Q: The target is the head-tail adaptor protein.
Target sequence: MARLKEKHLPHRVDIVRLLGEGGEGELWSDPDTERPAYVEQKSRLVVDRRSTSSTSGQEITSTMFVVLLPTDDVQPRSRVTVFKGTPRERTAEVIDSAWFDYNARTPNHVELYLA
Starting binder, the first template: DEEIDREKRALRFSFIALDDEGDAEEFRETARDNADPLEIVEEEDPEFAAWIRSMIARLERRFLN

The two are predicted to dock like this:
Amino acid sequence: MARLKEKHLPHRVDIVRLLGEGGEGELWSDPDTERPAYVEQKSRLVVDRRSTSSTSGQEITSTMFVVLLPTDDVQPRSRVTVFKGTPRERTAEVIDSAWFDYNARTPNHVELYLA
Amino acid sequence: DEEIDREKRALRFSFIALDDEGDAEEFRETARDNADPLEIVEEEDPEFAAWIRSMIARLERRFLN
Repeated sequence: MARLKEKHLPHRVDIVRLLGEGGEGELWSDPDTERPAYVEQKSRLVVDRRSTSSTSGQEITSTMFVVLLPTDDVQPRSRVTVFKGTPRERTAEVIDSAWFDYNARTPNHVELYLA
Repeated sequence: DEEIDREKRALRFSFIALDDEGDAEEFRETARDNADPLEIVEEEDPEFAAWIRSMIARLERRFLN
């Protein structure tokens, strides 16, 4: 079966993963740099899946969409930096994340909607 | 609009991955499963659909000739 690979993804992103939330605050990973990605700049209404957001459970506007390899595990509130080192560089929180593996038509991948 | 974007991504990644390391059986299945989605996408974005169709034609020559 054909698989999505690094060479198929034209962009690179940095990811800081939310590892946990507790009474002592949030635990974050070290930056995971230069992850292969496909980035689209587009606006859509997406349900906010962040547990601590004031808009949790409501539809909000996502302004950036990111595809990652299926081995990347990224949960809501994680931070993604796109277009690093360019004038368009931006860091945004993940609103929603989905792992896509339910049919043979499309190679497995991860989809992120960013704030 | 959201459904169209999803179908376009499915088309893009399915055929890009096949071009890299697919085989004839996988190509036939993918082309069959995406025929209706491609028609729907073509109505909304004919340039994208043309790009996908050109990739399909190249893959047909590679796998089915």
No laboratory measurement stands behind what follows: the structures and the rankings alike are computed. The first variant carries one mutation, D33E, in the binder's second helix. D33 lies against the target's R105. What does the longer acid do?

A: It ranks about level with the template, so D33 stays. E33 still rests against R105. The two side chains carry the same negative charge and differ only in length, which probably explains why so little changes.

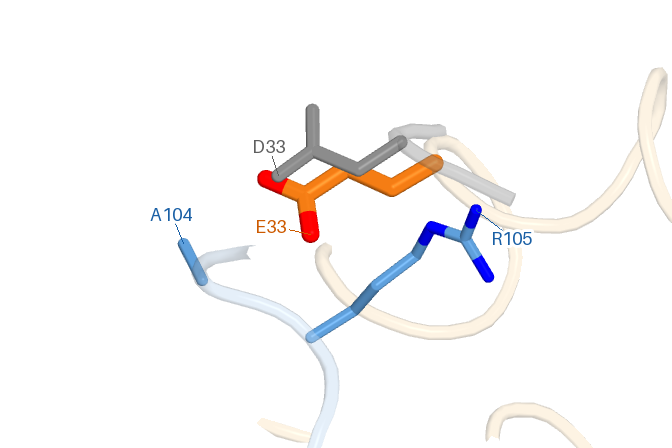
Close-up of D33E, with the old side chain in gray, the new one in orange and the target's A104 and R105 in blue. Only one of the repeated predictions is pictured each time, with dashes for its possible hydrogen bonds; a bond that most other predictions lack is treated as absent in the text.

Q: Next is R9A, in the middle of the binder's first helix. R9 touches the target's F65 and forms a salt bridge with E111, but it also sits close to two like charges, K42 and R44. How does alanine fare?

A: This variant ranks far better and becomes the template. A9 keeps the contact with F65 and gives up the salt bridge. Elsewhere, the binder's E2 now touches Y113 and hydrogen-bonds to it through its own backbone, though it also comes near the like-charged D96. A likely reason for the gain is relief from the repulsion between R9 and the target's K42 and R44, which seems to outweigh the lost bridge to E111.

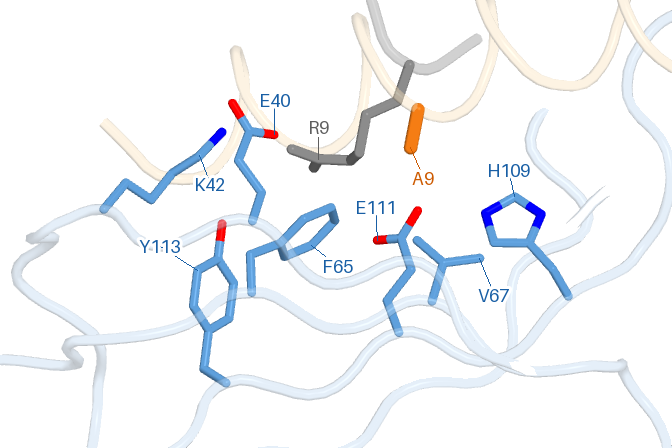
Close-up of R9A, with the target's F65, K42, E111 and Y113 among the residues drawn.

Q: With A9 in place, the next mutation is F13W, also in helix 1. F13 sits among the target's L4, L9, Y38 and V67. What happens with the larger aromatic ring?

A: It scores above the template, and W13 is carried forward. The tryptophan keeps all four of those contacts and adds P107 and H109. R6 also gains contact with Y102 and a side-chain hydrogen bond to the backbone of D101, and A9 reaches F100. E2 loses its contacts with Y113. The extra aromatic surface probably suits this largely nonpolar pocket, although the changes elsewhere may contribute.

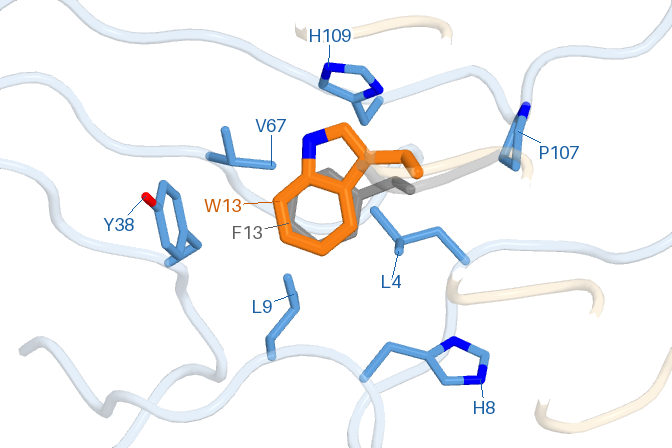
Close-up of F13W, with the target's L4, L9, Y38, V67, P107 and H109 among the residues drawn.

Q: The template now holds A9 and W13. R6E reverses a charge near the start of helix 1. R6 lies against the target's F100 and Y102, and its side chain hydrogen-bonds to the backbone of D101. Does the acid work here?

A: It is predicted to impair binding by a large margin, so R6 stays. E6 keeps no lasting contact with the target, and the whole binder shifts in the model. A9 loses F100, A10 loses Y102, and S14 loses a hydrogen bond to T106. New contacts from D20 to K5 and from E21 to A2 do not make up for this. Losing the arginine's anchor may be what lets the binder move.

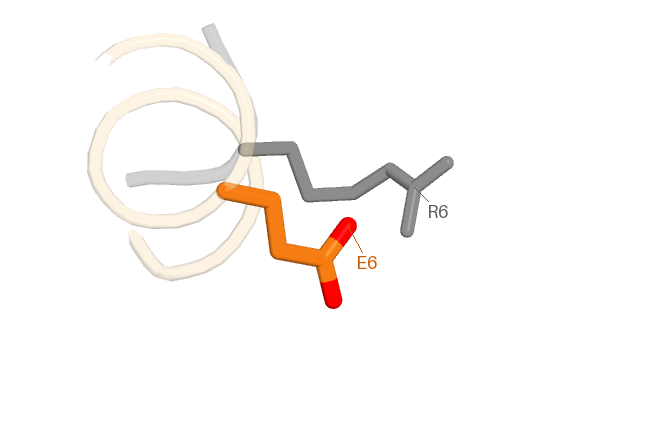
Close-up of R6E, with the old binder laid onto the new pose; no target residue is close enough to be drawn.

Q: Another variant makes four mutations at once: D1E, A10I, D20G and R32M. D1 has only a marginal contact with the target's R44. A10 touches Y102 and T106. D20 touches K7 and H8, with a salt bridge to the first and a hydrogen bond to the second. R32 sits near the like-charged R105. What is the combined effect?

A: The variant ranks far worse, and the template is unchanged. The model does not settle on a reliable placement for this binder, so there are no new contacts to compare. D20G removes a charge that pairs with K7, which may hurt, but the four mutations cannot be told apart.

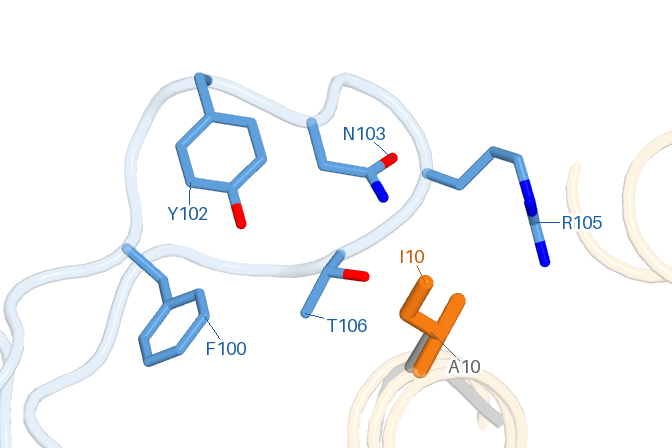
Close-up of A10I from the four-mutation variant, with the target's F100, Y102 and T106 among the residues drawn.

Q: Here is a different group of four, all on the A9 and W13 template: R6E, E7M, A9R and D33E. R6 touches F100 and Y102 and hydrogen-bonds to the backbone of D101. E7 touches Y102 and hydrogen-bonds to it, A9 touches F100, and D33 has a salt bridge with R105. How does this set rank?

A: It ranks better than the template, and all four mutations are carried forward. E6 now rests on F100 and Y102, and M7 keeps Y102. R9 regains its salt bridge with E111 and touches F65 and F100, while again sitting near K42 and R44. E33 stays against R105 without the salt bridge. R6E alone does badly on this same template, so its partners must change its effect. An acid at 6 close to a base at 9 may balance charge, but no variant isolates the cause.

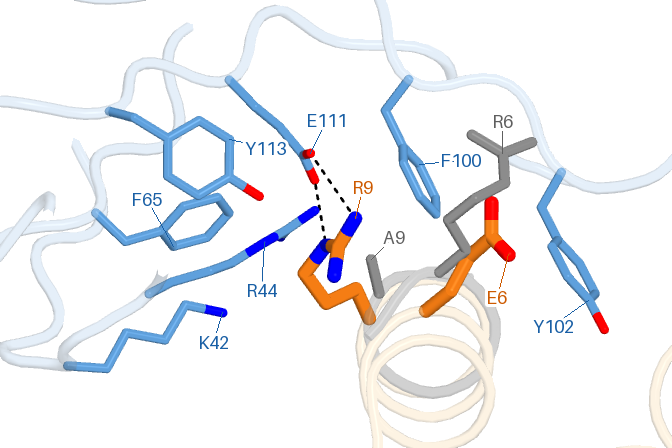
Close-up of A9R and R6E from the four-mutation variant, with the target's F65, F100, Y102 and E111 among the residues drawn.

Q: From this new template, one variant combines I16Y, E21I, E26D and E33N. I16 touches the target's H8. E21 touches A2 and K5, with a salt bridge to K5. E26 hydrogen-bonds through its side chain to the backbone of M1 and A2, and E33 lies on R105. What is the result?

A: The variant scores far below the template, and none of the four is kept. Its placement on the target is uncertain, so its contacts cannot be read. Two of the mutations, E21I and E33N, remove negative charge near basic target residues, a plausible cost. Which mutation matters most remains unknown.

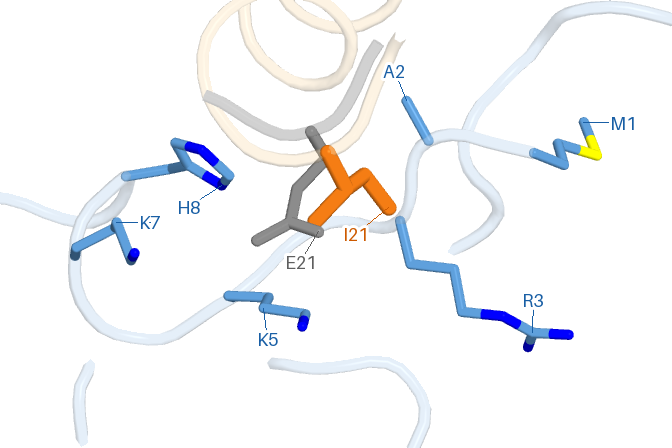
Close-up of E21I from the four-mutation variant, laid onto the earlier design's pose, with the target's A2 and K5 among the residues drawn.

Q: E2I is a single mutation near the beginning of helix 1. E2 lies against the target's R44 and forms a salt bridge with it. Can isoleucine take its place?

A: Not according to the predictions: the variant ranks far worse, and E2 remains. I2 makes no lasting contact with the target. D20 gains a hydrogen bond to H8, which does not rescue the ranking. Isoleucine has no charge to pair with R44, so the lost salt bridge is the likely reason.

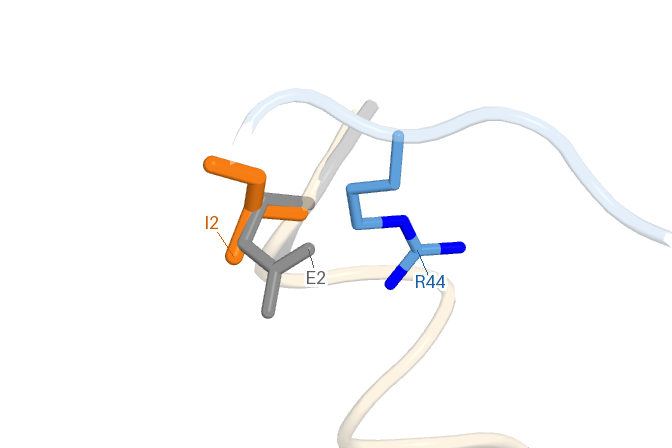
Close-up of E2I, with the target's R44 drawn.

Q: The next variant joins E6M, R12F, I16K and T30V. E6 rests on F100 and Y102, R12 just reaches Y38, I16 touches H8, and T30 touches R105. Where does it land?

A: Far below the template, which stays as it is. The model gives no dependable position for the binder, so the new side chains cannot be assigned contacts. I16K does place a positive charge in a region that already holds the target's K7, and that may count against it. The other three mutations could be equally responsible.

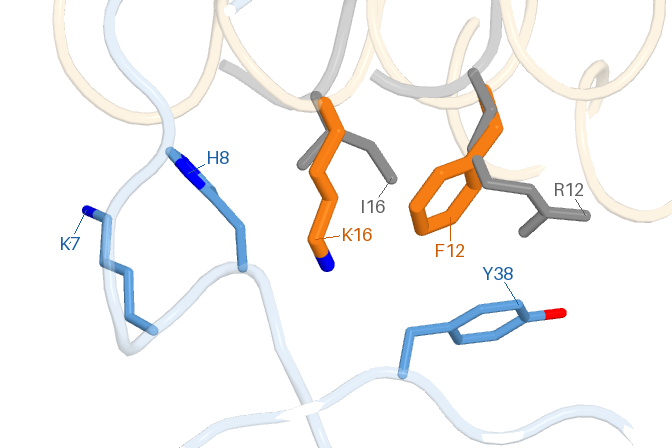
Close-up of I16K and R12F from the four-mutation variant, with the target's K7, H8 and Y38 drawn.

Q: Consider E6N, D20N, E21L and E26W together. E6 touches F100 and Y102. D20 and E21 form salt bridges with K7 and K5 respectively, and E26 hydrogen-bonds to the backbone of M1 and A2. What becomes of the variant?

A: It is predicted to impair binding strongly, and the template holds. Again the modelled placement is too uncertain to read contacts from. All four mutations remove an acid, two of them opposite lysines, so lost charge pairing is a reasonable inference, though not one that can be pinned to a single position.

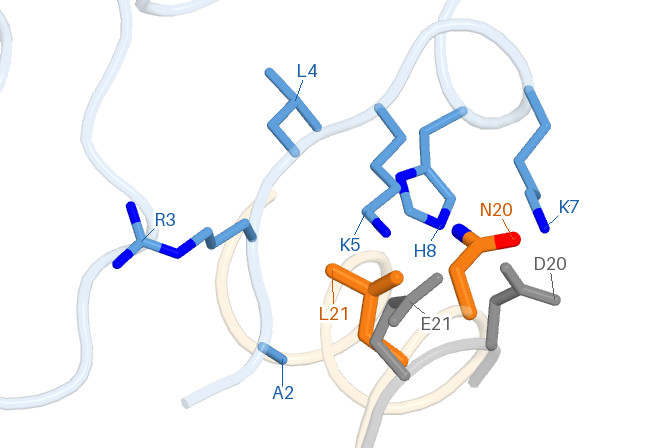
Close-up of E21L and D20N from the four-mutation variant, laid onto the earlier design's pose, with the target's K5 and K7 among the residues drawn.

Q: E6L tests position 6 by itself. E6 lies against two aromatic target residues, F100 and Y102. Does a greasy side chain do better there?

A: No, it ranks far worse, and E6 stays. L6 still touches both aromatics, and S14 gains a hydrogen bond to T106. Meanwhile M7 loses Y102 and A17 loses P107. Those losses may contribute, but the contacts do not fully explain so large a drop.

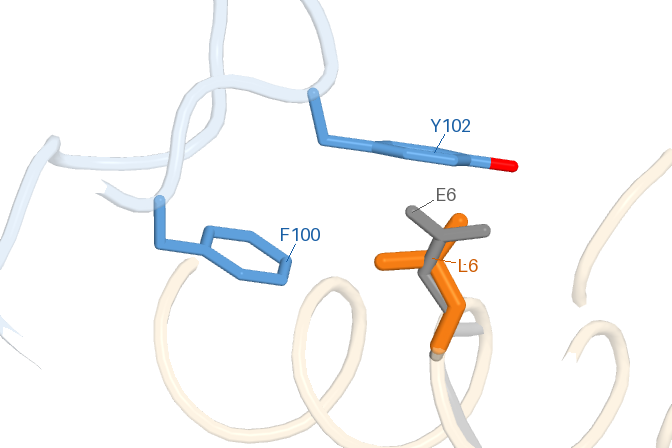
Close-up of E6L, with the target's F100 and Y102 drawn.

Q: A10G trims a small residue on helix 1. A10 touches F100 and Y102. How does the variant compare?

A: It scores far below the template, so alanine is retained. G10 has only slight contact with F100, Y102 and T106. S14 and D20 gain hydrogen bonds to T106 and H8, while M7 loses Y102 and A17 loses P107. Glycine has no side chain to offer the aromatics and also tends to loosen a helix; either could matter.

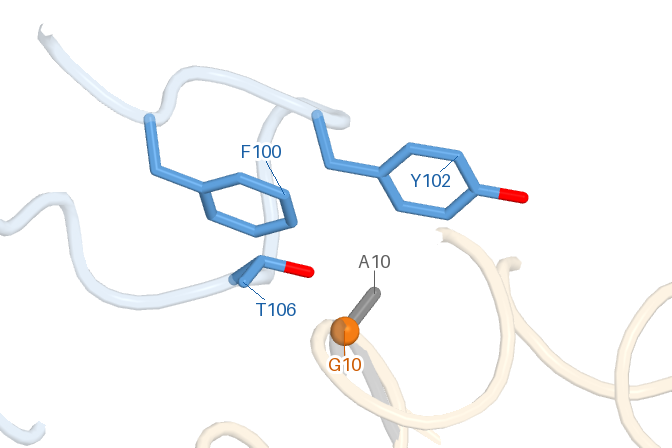
Close-up of A10G, with the target's F100, Y102 and T106 drawn.

Q: S14I puts a bulky nonpolar residue in helix 1, where S14 only grazes R105, T106 and P107. Does filling that space help?

A: The variant ranks far worse, and S14 stays. I14 makes firmer contact with R105 and T106, E33 gains a salt bridge with R105, and D20 a hydrogen bond to H8. Against that, M7 loses Y102, A17 loses P107 and T30 loses R105. The larger side chain may crowd its neighbors, so better local contact need not mean a better design.

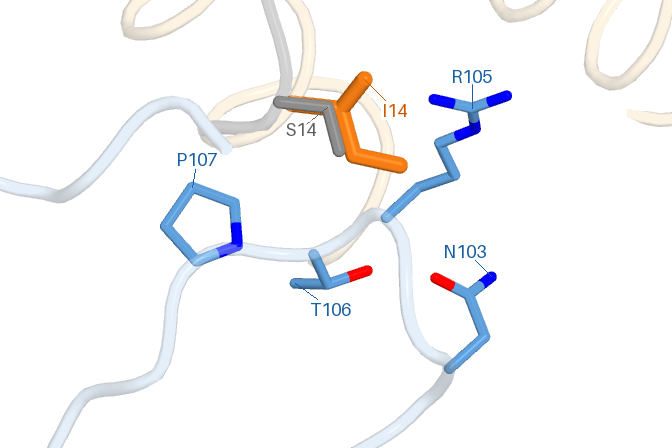
Close-up of S14I, with the target's R105, T106 and P107 among the residues drawn.

Q: L18Y enlarges another helix 1 residue. L18 has only a faint contact with the target's A2. What does tyrosine bring?

A: More contact but a far worse ranking, so L18 remains. Y18 rests on A2 and hydrogen-bonds to R105, and S14 gains a hydrogen bond to T106. However, M7 loses Y102, A17 loses P107 and E21 loses A2. Tyrosine's extra bulk may disturb this part of the interface.

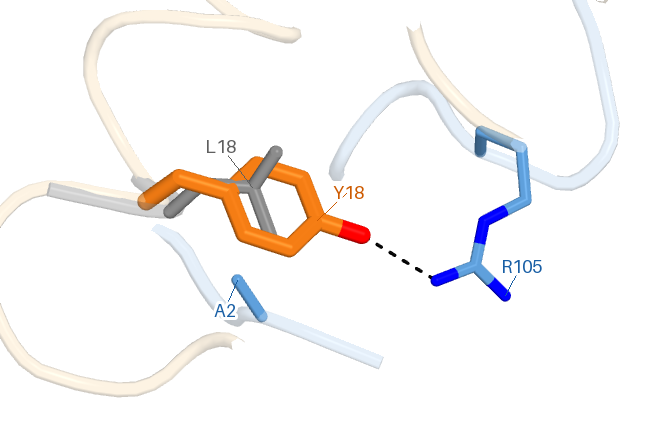
Close-up of L18Y, with the target's A2 and R105 drawn.

Q: Four more mutations come together: E6D, S14D, A17L and E21N. E6 touches F100 and Y102, S14 grazes R105, T106 and P107, A17 touches A2 and P107, and E21 has its salt bridge with K5. What is the outcome?

A: This variant ranks far worse, and the template is kept. The binder has no reliable modelled position, so its contacts stay unknown. E21N gives up the charge facing K5, and A17L adds bulk beside A2 and P107; either may hurt, but they are not separated.

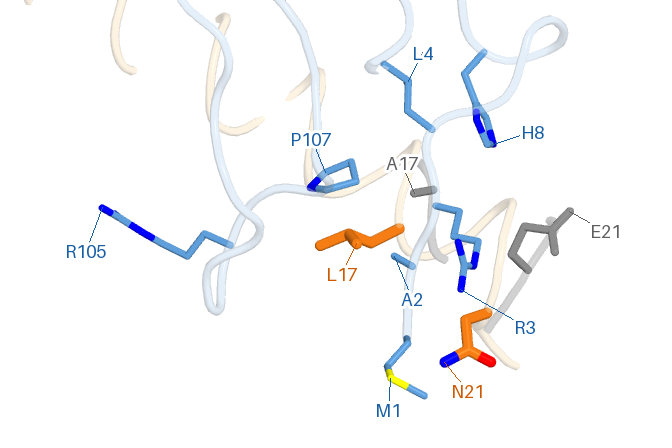
Close-up of A17L and E21N from the four-mutation variant, with the target's A2 and P107 among the residues drawn.

Q: E6V returns to position 6 alone, where E6 rests on F100 and Y102. How does valine do?

A: It is predicted to impair binding by a wide margin, and E6 stays. V6 still touches both aromatics, and S14 and D20 gain hydrogen bonds to T106 and H8. M7 loses Y102 and A17 loses P107. As with leucine, the contacts at position 6 itself do not account for the drop.

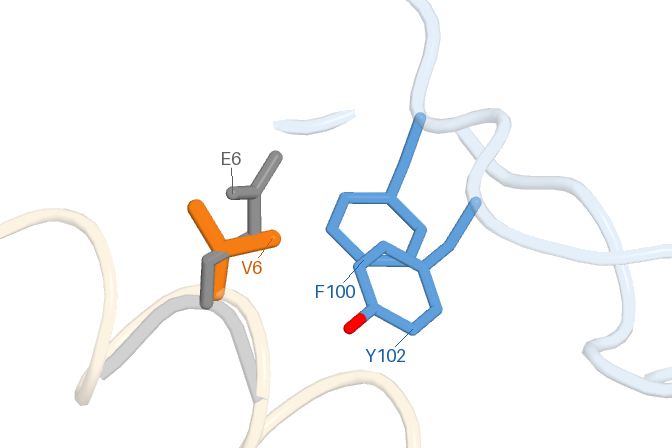
Close-up of E6V, with the target's F100 and Y102 drawn.

Q: Which design finishes best?

A: The template from the R6E, E7M, A9R and D33E set, which ranks far better than the starting binder. It differs from the start by R6E, E7M, F13W and D33E, with position 9 back to arginine.
Final binder sequence: DEEIDEMKRALRWSFIALDDEGDAEEFRETARENADPLEIVEEEDPEFAAWIRSMIARLERRFLN

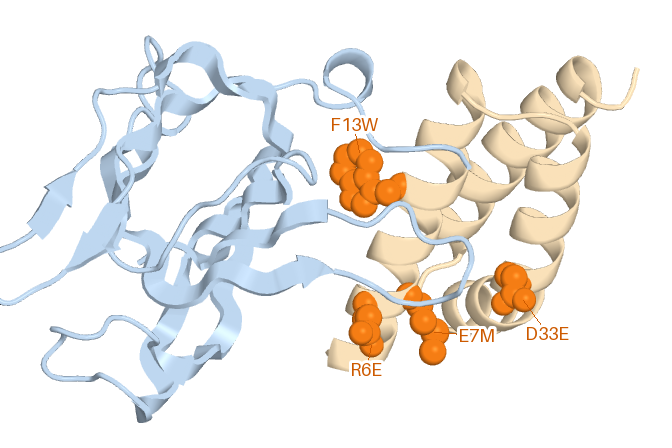
The whole final complex, with the target in pale blue, the binder in pale orange and the side chains that differ from the start as orange spheres.

Q: What does this target want from a binder?

A: The predictions favor a first helix that carries most of the interface. At position 13 they favor a large aromatic, with W above F, among L4, L9, Y38, V67, P107 and H109. The target's basic residues call for acids: E2 opposite R44 has the clearest support, while D5 with K42, D20 with K7 and E21 with K5 fit the same pattern but are never tested singly. In helix 2, E26 holds the backbone of M1 and A2, and position 33 accepts D or E beside R105 with little difference in the starting design.

Small or unchanged residues are favored at 10, 14 and 18: A10G, S14I and L18Y each rank far worse alone. Positions 6 and 9 depend on their surroundings. E6 does poorly with A9 and E7, yet belongs to the best design with R9 and M7, where L and V both fail to replace it. R9A helps the starting design, yet arginine returns in the winning set.

What to avoid, then, is removing acids that face lysine or arginine, adding bulk where the fit is already close, and judging a mutation by its own contacts alone.